Nanobody changes at the surface of a BrnT family toxin

This site on a BrnT family toxin from an Anaerolineales bacterium sets phenylalanine and proline rings beside charged and polar side chains. A binder must cover the nonpolar surface without stranding the polar groups around it. All structures and binding effects here are computed, not measured, and may be mistaken.

Target sequence: MEFEWDEQKAQGNILKHRIHFRQVIPAFFDPFRLEYADPEQSEERIRLIGQVQGRIVFVVYTWRGDAVRIISARKATKDEREKYNAG

Starting nanobody: EVQLQASGGGLVQPGGSLRLSCAASGITVRDYAMSWYRQAPGKQREVVATILSERLIVYQDSVEGRFTISRDMAKNTVYLQMNSLKPEDTAVYFCNAISLRRFDENYWGQGTQVTVSS

This is the structural model for those sequences.
């Protein structure tokens, strides 16, 4: 499986959220992650709430063929962490 | 058909070391994201370490520098070397495998107890 992203968006994400997209890759392999479609976007984007290094992150991604394209990543909000912990 | 057998737990004094093993059958560890999780009494299961490839290894902040995840392709086994153990490392440790090709193949091993106490 391959992960990809726009390098300028990745740099902007570091400046805004202090998270590089590479750092959230393990959240995709969190067996307790939550995923749901983004109803405000065209059908392609997926929201993920998952754990990395004991921290809960919120990731937006889309499929590009067999690759995952990361669009944005940030720390989860309190409400998102509560959703994650409630299952 | 798929089995992950975790072993190597035990009782150890603070500052001690243990090596956990997760022997896999029915899958090839090269094709899976292999993780160690742990669960202390009354707490949720939490990730300890994940190996996706030799170049992509991730640790929980509280264990980085003390724990090392590795794998042996010939033995189809994943290891967790735990050094400088602390009482807060006391937990049941679980091995997990998620397919690198499609994240919805998810396998758990049985737990192995690690107890760190005087």
């Amino acid at each position: 499986m391959e992960f990809e992203w726009d390098e300028q968006k990745a740099q902007g994400n570091i400046l805004k959220h202090r998270i590089h997209f590479r750092q959230v890759i393990p959240a995709f392999f969190d067996p307790f992650r939550l995923e749901y479609a983004d109803p405000e976007q065209s059908e392609e984007r997926i929201r993920l709430i998952g754990q990395v290094q004991g921290r809960i992150v919120f990731v937006v991604y889309t499929w590009r063929g067999d690759a995952v394209r990361i669009i944005s990543a940030r720390k989860a909000t309190k409400d998102e962490r509560e959703k994650y912990n409630a299952g | 058909e798929v089995q992950l057998q975790a072993s190597g737990g035990g009782l150890v004094q603070p500052g001690g070391s243990l090596r956990l093993s997760c022997a896999a059958s029915g899958i090839t560890v090269r094709d899976y994201a292999m993780s160690w999780y742990r669960q202390a009494p009354g707490k949720q299961r939490e990730v300890v370490a994940t190996i996706l490839s030799e170049r992509l290894i991730v640790y929980q902040d509280s264990v980085e520098g003390r724990f090392t995840i590795s794998r042996d392709m010939a033995k189809n086994t994943v290891y967790l070397q735990m050094n400088s153990l602390k009482p807060e490392d006391t937990a049941v440790y679980f091995c997990n495998a998620i397919s690198l090709r499609r994240f919805d193949e998810n396998y758990w091993g049985q737990g192995t107890q690690v107890t760190v106490s005087s």

Numbering is sequential along each chain. The nanobody initially covers target F29, P31 and F32 using CDR loops and framework. Each mutant is made from, and compared with, the best design so far, called the template.

(1) Changing N to H at position 96 and R to P at position 101, both in CDR3, lowers predicted affinity sharply. Binder N96 lies against target P31, while binder R101 grazes target M1. The mutant cannot be placed reliably, and the effects of the changes cannot be separated.

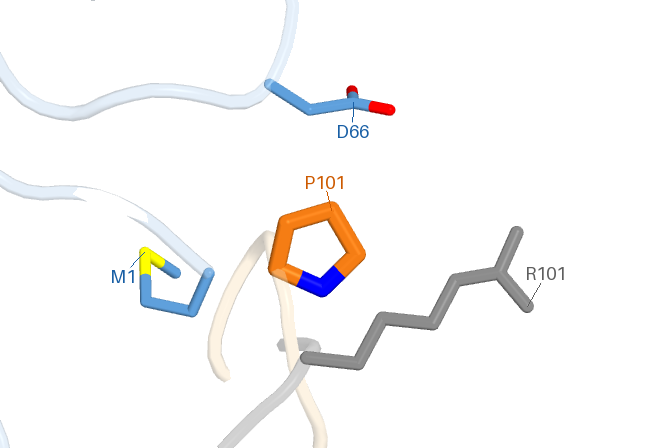
R to P at position 101 near target M1 and D66, with the old side chain gray, the new one orange and target residues blue. The close-ups each come from a single predicted structure, whose polar contacts are dashed; the text counts only contacts that most of the models share.

(2) D to N at position 104 in CDR3 is disfavored by the calculation. Binder D104 has no stable target contact and the mutant's placement is uncertain, so contacts do not explain the cost of removing this charge.

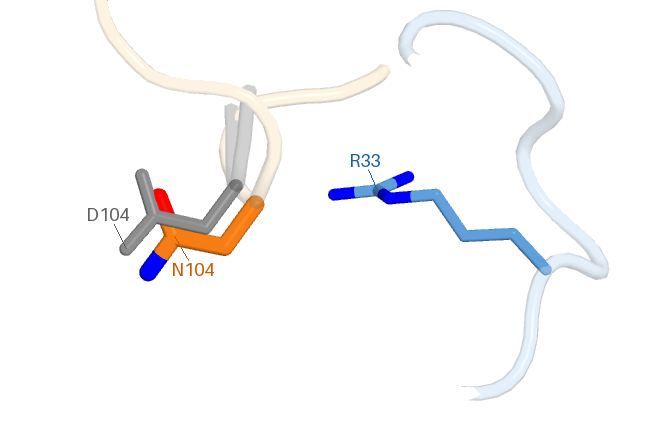
D to N at position 104, with target R33.

(3) With I to P at position 98 and D to G at position 104, predicted affinity decreases steeply. Binder I98, in CDR3, covers target F29, D30 and P31, but the mutant has no dependable binding geometry. Proline restricts a backbone and glycine loosens it, so either could disturb the loop.

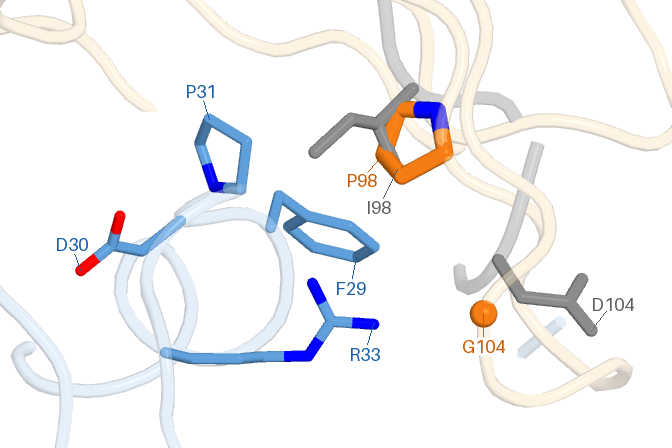
I to P at position 98 and D to G at position 104, with target F29, D30, P31 and R33.

(4) I to V at position 98 is predicted to boost binding. Valine keeps the contact with target F29 while withdrawing from D30 and P31. It retains isoleucine's branching with one carbon fewer, which may suit a tight space. This mutant becomes the template.

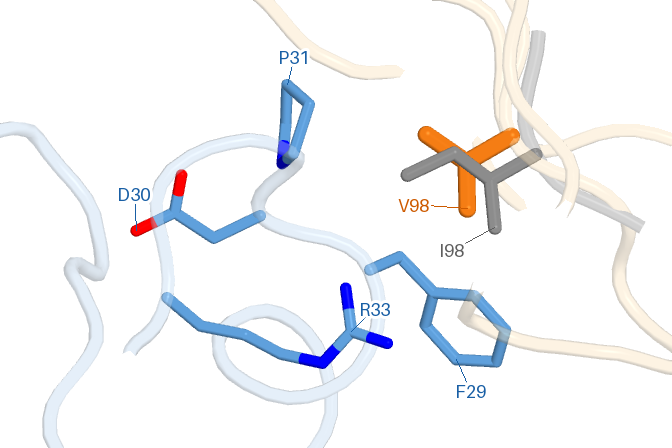
I to V at position 98, with target F29, D30, P31 and R33.

(5) For N to G at position 96 with N to W at position 106, predicted affinity is much lower. Both CDR3 asparagines skim target P31 in the template. The mutant is not docked with any certainty, leaving open whether the lost side chain or the added bulk matters more.

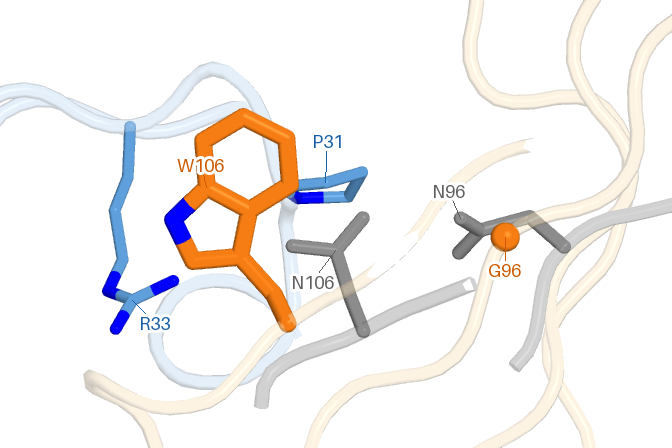
N to G at position 96 and N to W at position 106, with target P31 and R33.

(6) N to W at position 96 alone is strongly disfavored by the calculation. Light contact with target P31 gives way to an unresolved binding geometry. The position may have too little room for an indole, or the asparagine may support the shape of CDR3.

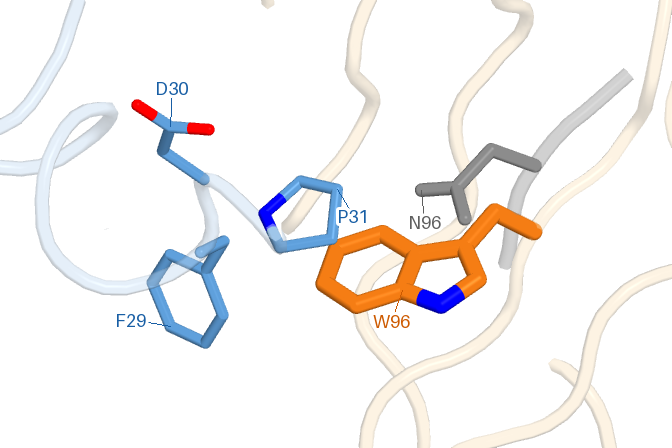
N to W at position 96, with target F29, D30 and P31.

(7) Predicted affinity increases with R to D at position 55 in CDR2 and F to R at position 103 in CDR3. Neither residue at binder position 55 contacts the target steadily here. Binder F103 rests against target M1, F28, F29, R33, W63 and V68. Arginine gives up W63 and V68 but adds a salt bridge to target E35 and hydrogen bonds to target Y61 and the F28 backbone. These plausibly offset the nearby positive charge of target R33, although neither change is tested alone. Both enter the template.

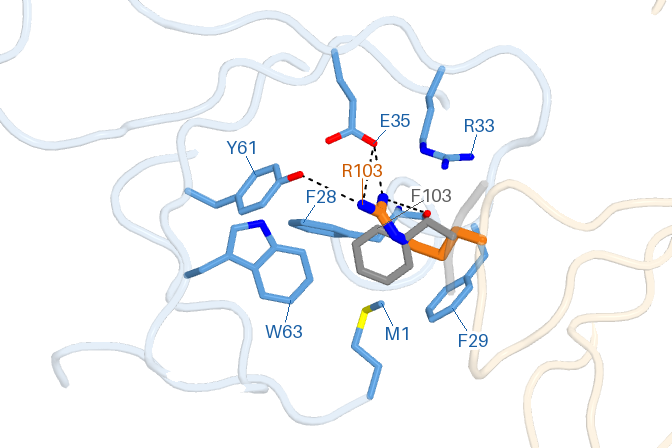
F to R at position 103, with target M1, F28, F29, R33, E35, Y61 and W63.

(8) L to Y at position 52 and Y to F at position 59, both in CDR2, are predicted to diminish binding greatly. Tyrosine meets target P26 and F29 as leucine did, but the backbone hydrogen bond from binder position 59 to target Q53 disappears. Binder V58 also leaves target P26, and binder Q60 leaves target Q53, suggesting that the loop is displaced.

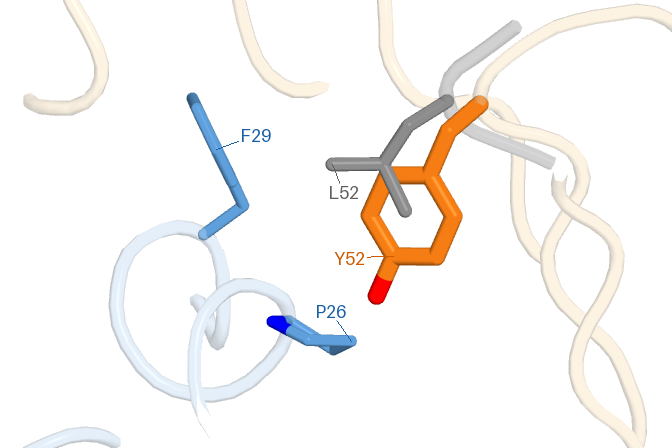
L to Y at position 52, with target P26 and F29.

(9) Combining N to W at position 96 with D to E at position 104 gives far lower predicted affinity. Tryptophan presses more closely on target P31, but glutamate loses the salt bridge to target R33 that aspartate makes in this template. Binder R103 also loses its packing against target F28. As mutant 6 suggests, the tryptophan could be enough to explain the decline.

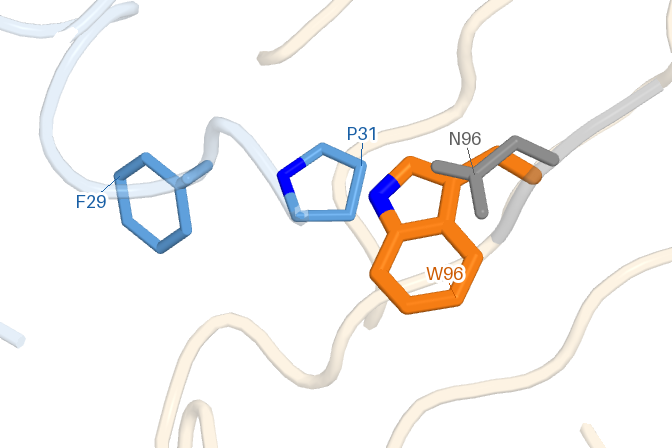
N to W at position 96, with target F29 and P31.

(10) After V to M at position 98, predicted affinity decreases markedly. Valine touches target F29 and P31 in the current template, whereas methionine yields no trustworthy complex. A compact side chain appears to fit better than a long, flexible one.

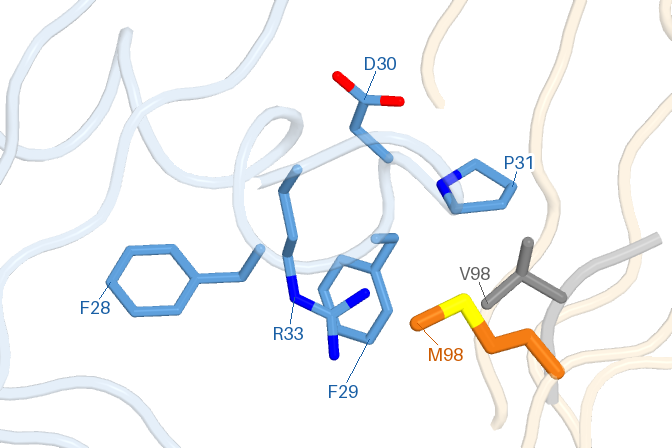
V to M at position 98, with target F28, F29, D30, P31 and R33.

(11) The calculation heavily disfavors A to F at position 33 in CDR1. Alanine contacts target F29, and phenylalanine reaches P26 as well. However, binder L52 loses both of those partners, so the ring seems to displace existing packing.

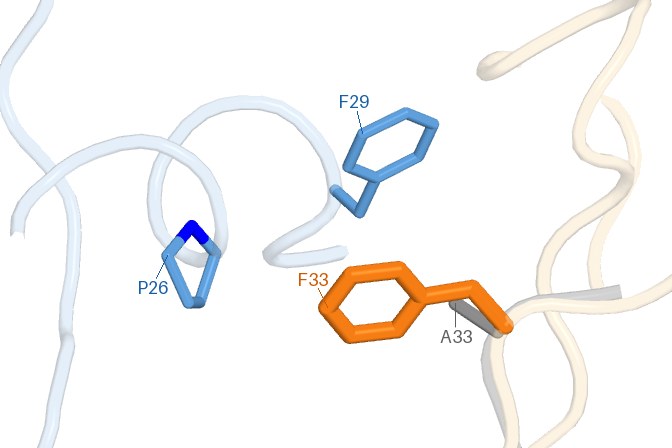
A to F at position 33, with target P26 and F29.

(12) L to I at position 100 in CDR3 leaves predicted affinity about the same. The isomer keeps target F29 and adds M1. Binder V47 gains contact with target V52, while binder D61 loses its salt bridge to target R55, a possibly even trade. The template is retained.

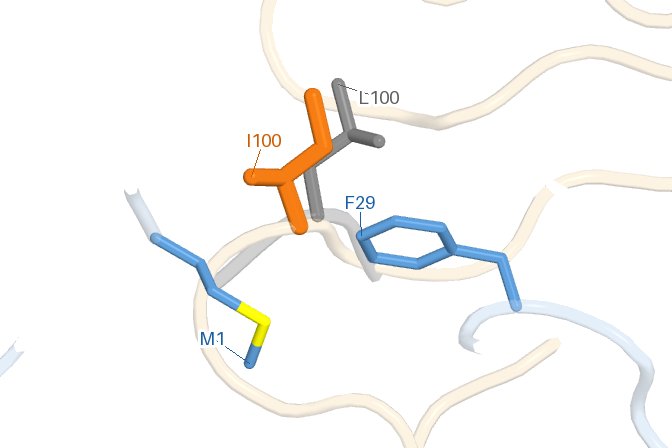
L to I at position 100, with target M1 and F29.

(13) With V to I at position 98 and D to N at position 104, predicted affinity is lower. Isoleucine keeps target F29 but not P31, and neutral asparagine gives up the salt bridge to target R33. Binder Q44 also parts from target N85. The outcome agrees with mutants 2 and 4, so both changes may contribute.

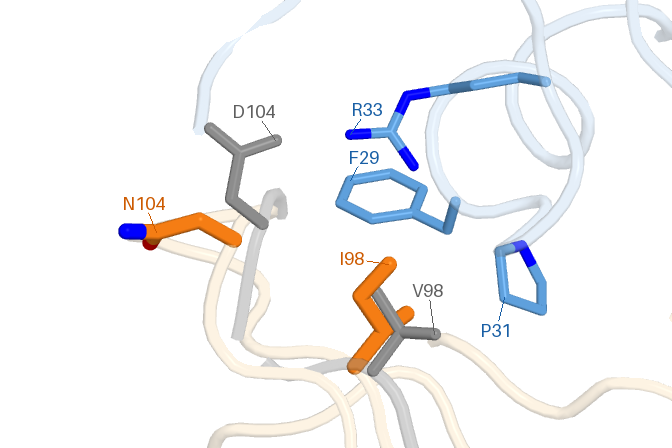
V to I at position 98 and D to N at position 104, with target F29, P31 and R33.

(14) Y to Q at position 59 with N to L at position 106 has little effect on predicted affinity. Glutamine loses the backbone hydrogen bond to target Q53, and binder Q44 leaves target N85. Leucine settles against target P31, a nonpolar pairing that may compensate. Neither change is kept.

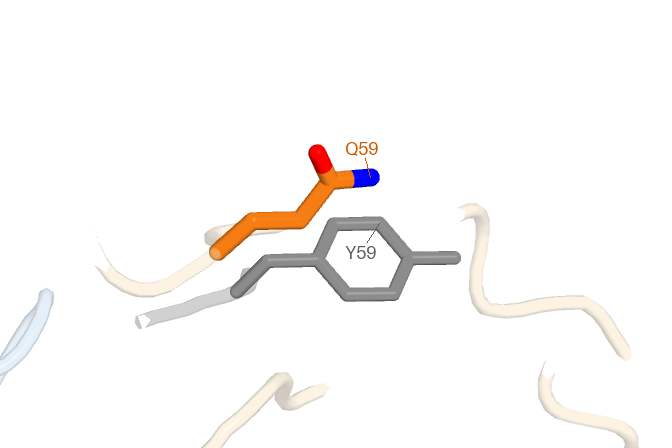
Y to Q at position 59, with no target residue near enough to draw.

(15) R to S at position 101 and N to G at position 106 are favored by the calculation. Neither new residue holds a target contact, and the old ones offered only the asparagine's brush with target P31. Elsewhere, binder V47 gains target V52, and the backbone of binder R103 forms a hydrogen bond to target R33. The benefit may be indirect, through the way CDR3 settles. The pair joins the template.

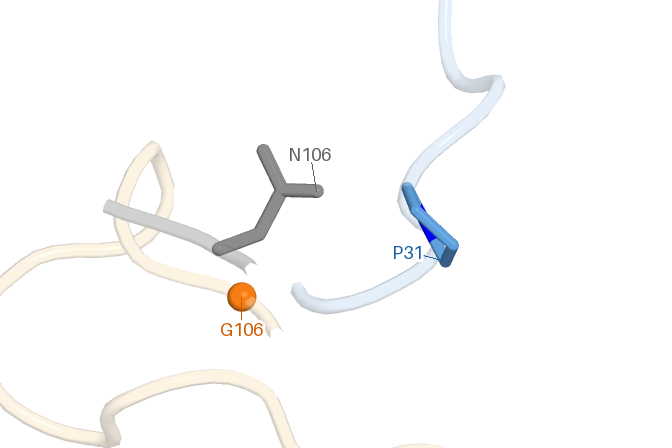
N to G at position 106, with target P31.

(16) R to K at position 103 is predicted to diminish binding severely. Lysine keeps the salt bridge to target E35 and hydrogen bonds to target Y61, but loses the packing against target M1, F28, F29 and R33 and the hydrogen bonds to F28 and R33. Charge alone appears insufficient without arginine's flat guanidinium group, which can both stack and donate hydrogen bonds.

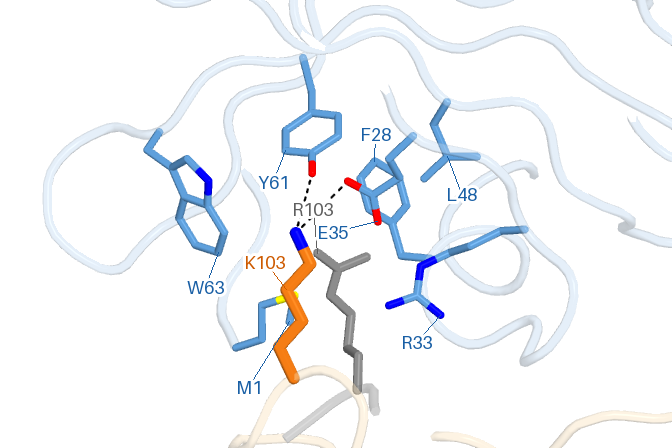
R to K at position 103, with target M1, F28, R33, E35, Y61 and W63.

(17) For R to G at position 103, predicted affinity is far lower. Of the arginine's contacts, only the backbone hydrogen bond to target R33 survives. Binder T50 and L56 also leave target P26 and R22, respectively. New backbone hydrogen bonds elsewhere apparently cannot replace this anchoring side chain.

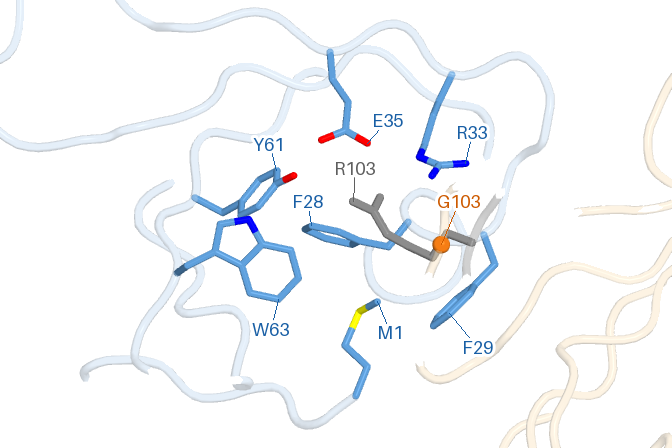
R to G at position 103, with target M1, F28, F29, R33, E35, Y61 and W63.

(18) Predicted affinity is essentially unchanged by V to S at position 58 in CDR2 with D to N at position 104. Serine loosens valine's contact with target P26 and Q53, though binder L56 moves onto P26. Asparagine forms a hydrogen bond to target R33, which aspartate only grazes in this template. The cost of asparagine therefore seems to depend on context. The template stands.

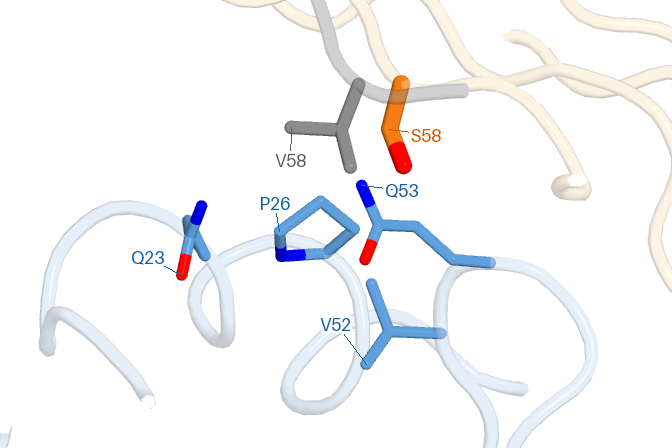
V to S at position 58, with target Q23, P26, V52 and Q53.

Mutant 15 is the best design overall, with much higher predicted affinity than the start and a confidently modelled interface. It carries D55, V98, S101, R103 and G106.

Final nanobody: EVQLQASGGGLVQPGGSLRLSCAASGITVRDYAMSWYRQAPGKQREVVATILSEDLIVYQDSVEGRFTISRDMAKNTVYLQMNSLKPEDTAVYFCNAVSLSRRDEGYWGQGTQVTVSS

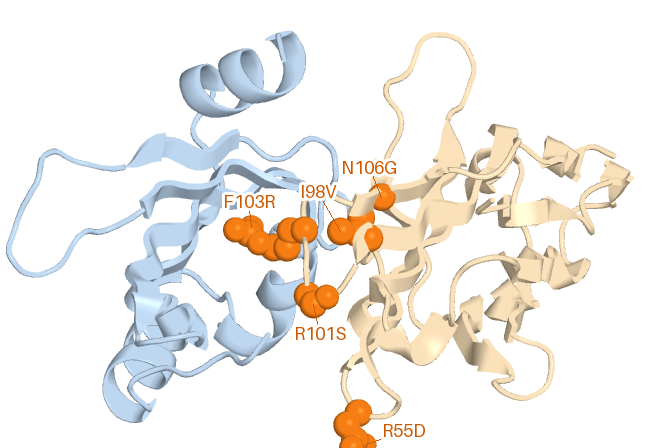
The final complex, with the target pale blue, the binder pale orange and side chains that differ from the start as orange spheres.

The predictions favor small or aliphatic side chains around target F29: binder A33, L52, V98 and L100, with isoleucine tolerated at position 100. Framework residues Y37 and W108 cover target P31, and W108 also covers F32. At binder position 103 the preference is for arginine, which combines packing against target F28 and F29 with a salt bridge to target E35. Binder D61 pairs with target R55 in the final model, although these mutants never test that position directly.

The calculation disfavors phenylalanine at binder position 33, methionine at 98, tryptophan at 96, and lysine or glycine at 103. N96 is best left in place, since every mutant that replaces it is predicted to bind much more weakly, and aspartate is the safer choice at 104. D55, S101 and G106 are supported only as members of pairs. Around the target's exposed rings, the predictions favor a close fit over added bulk.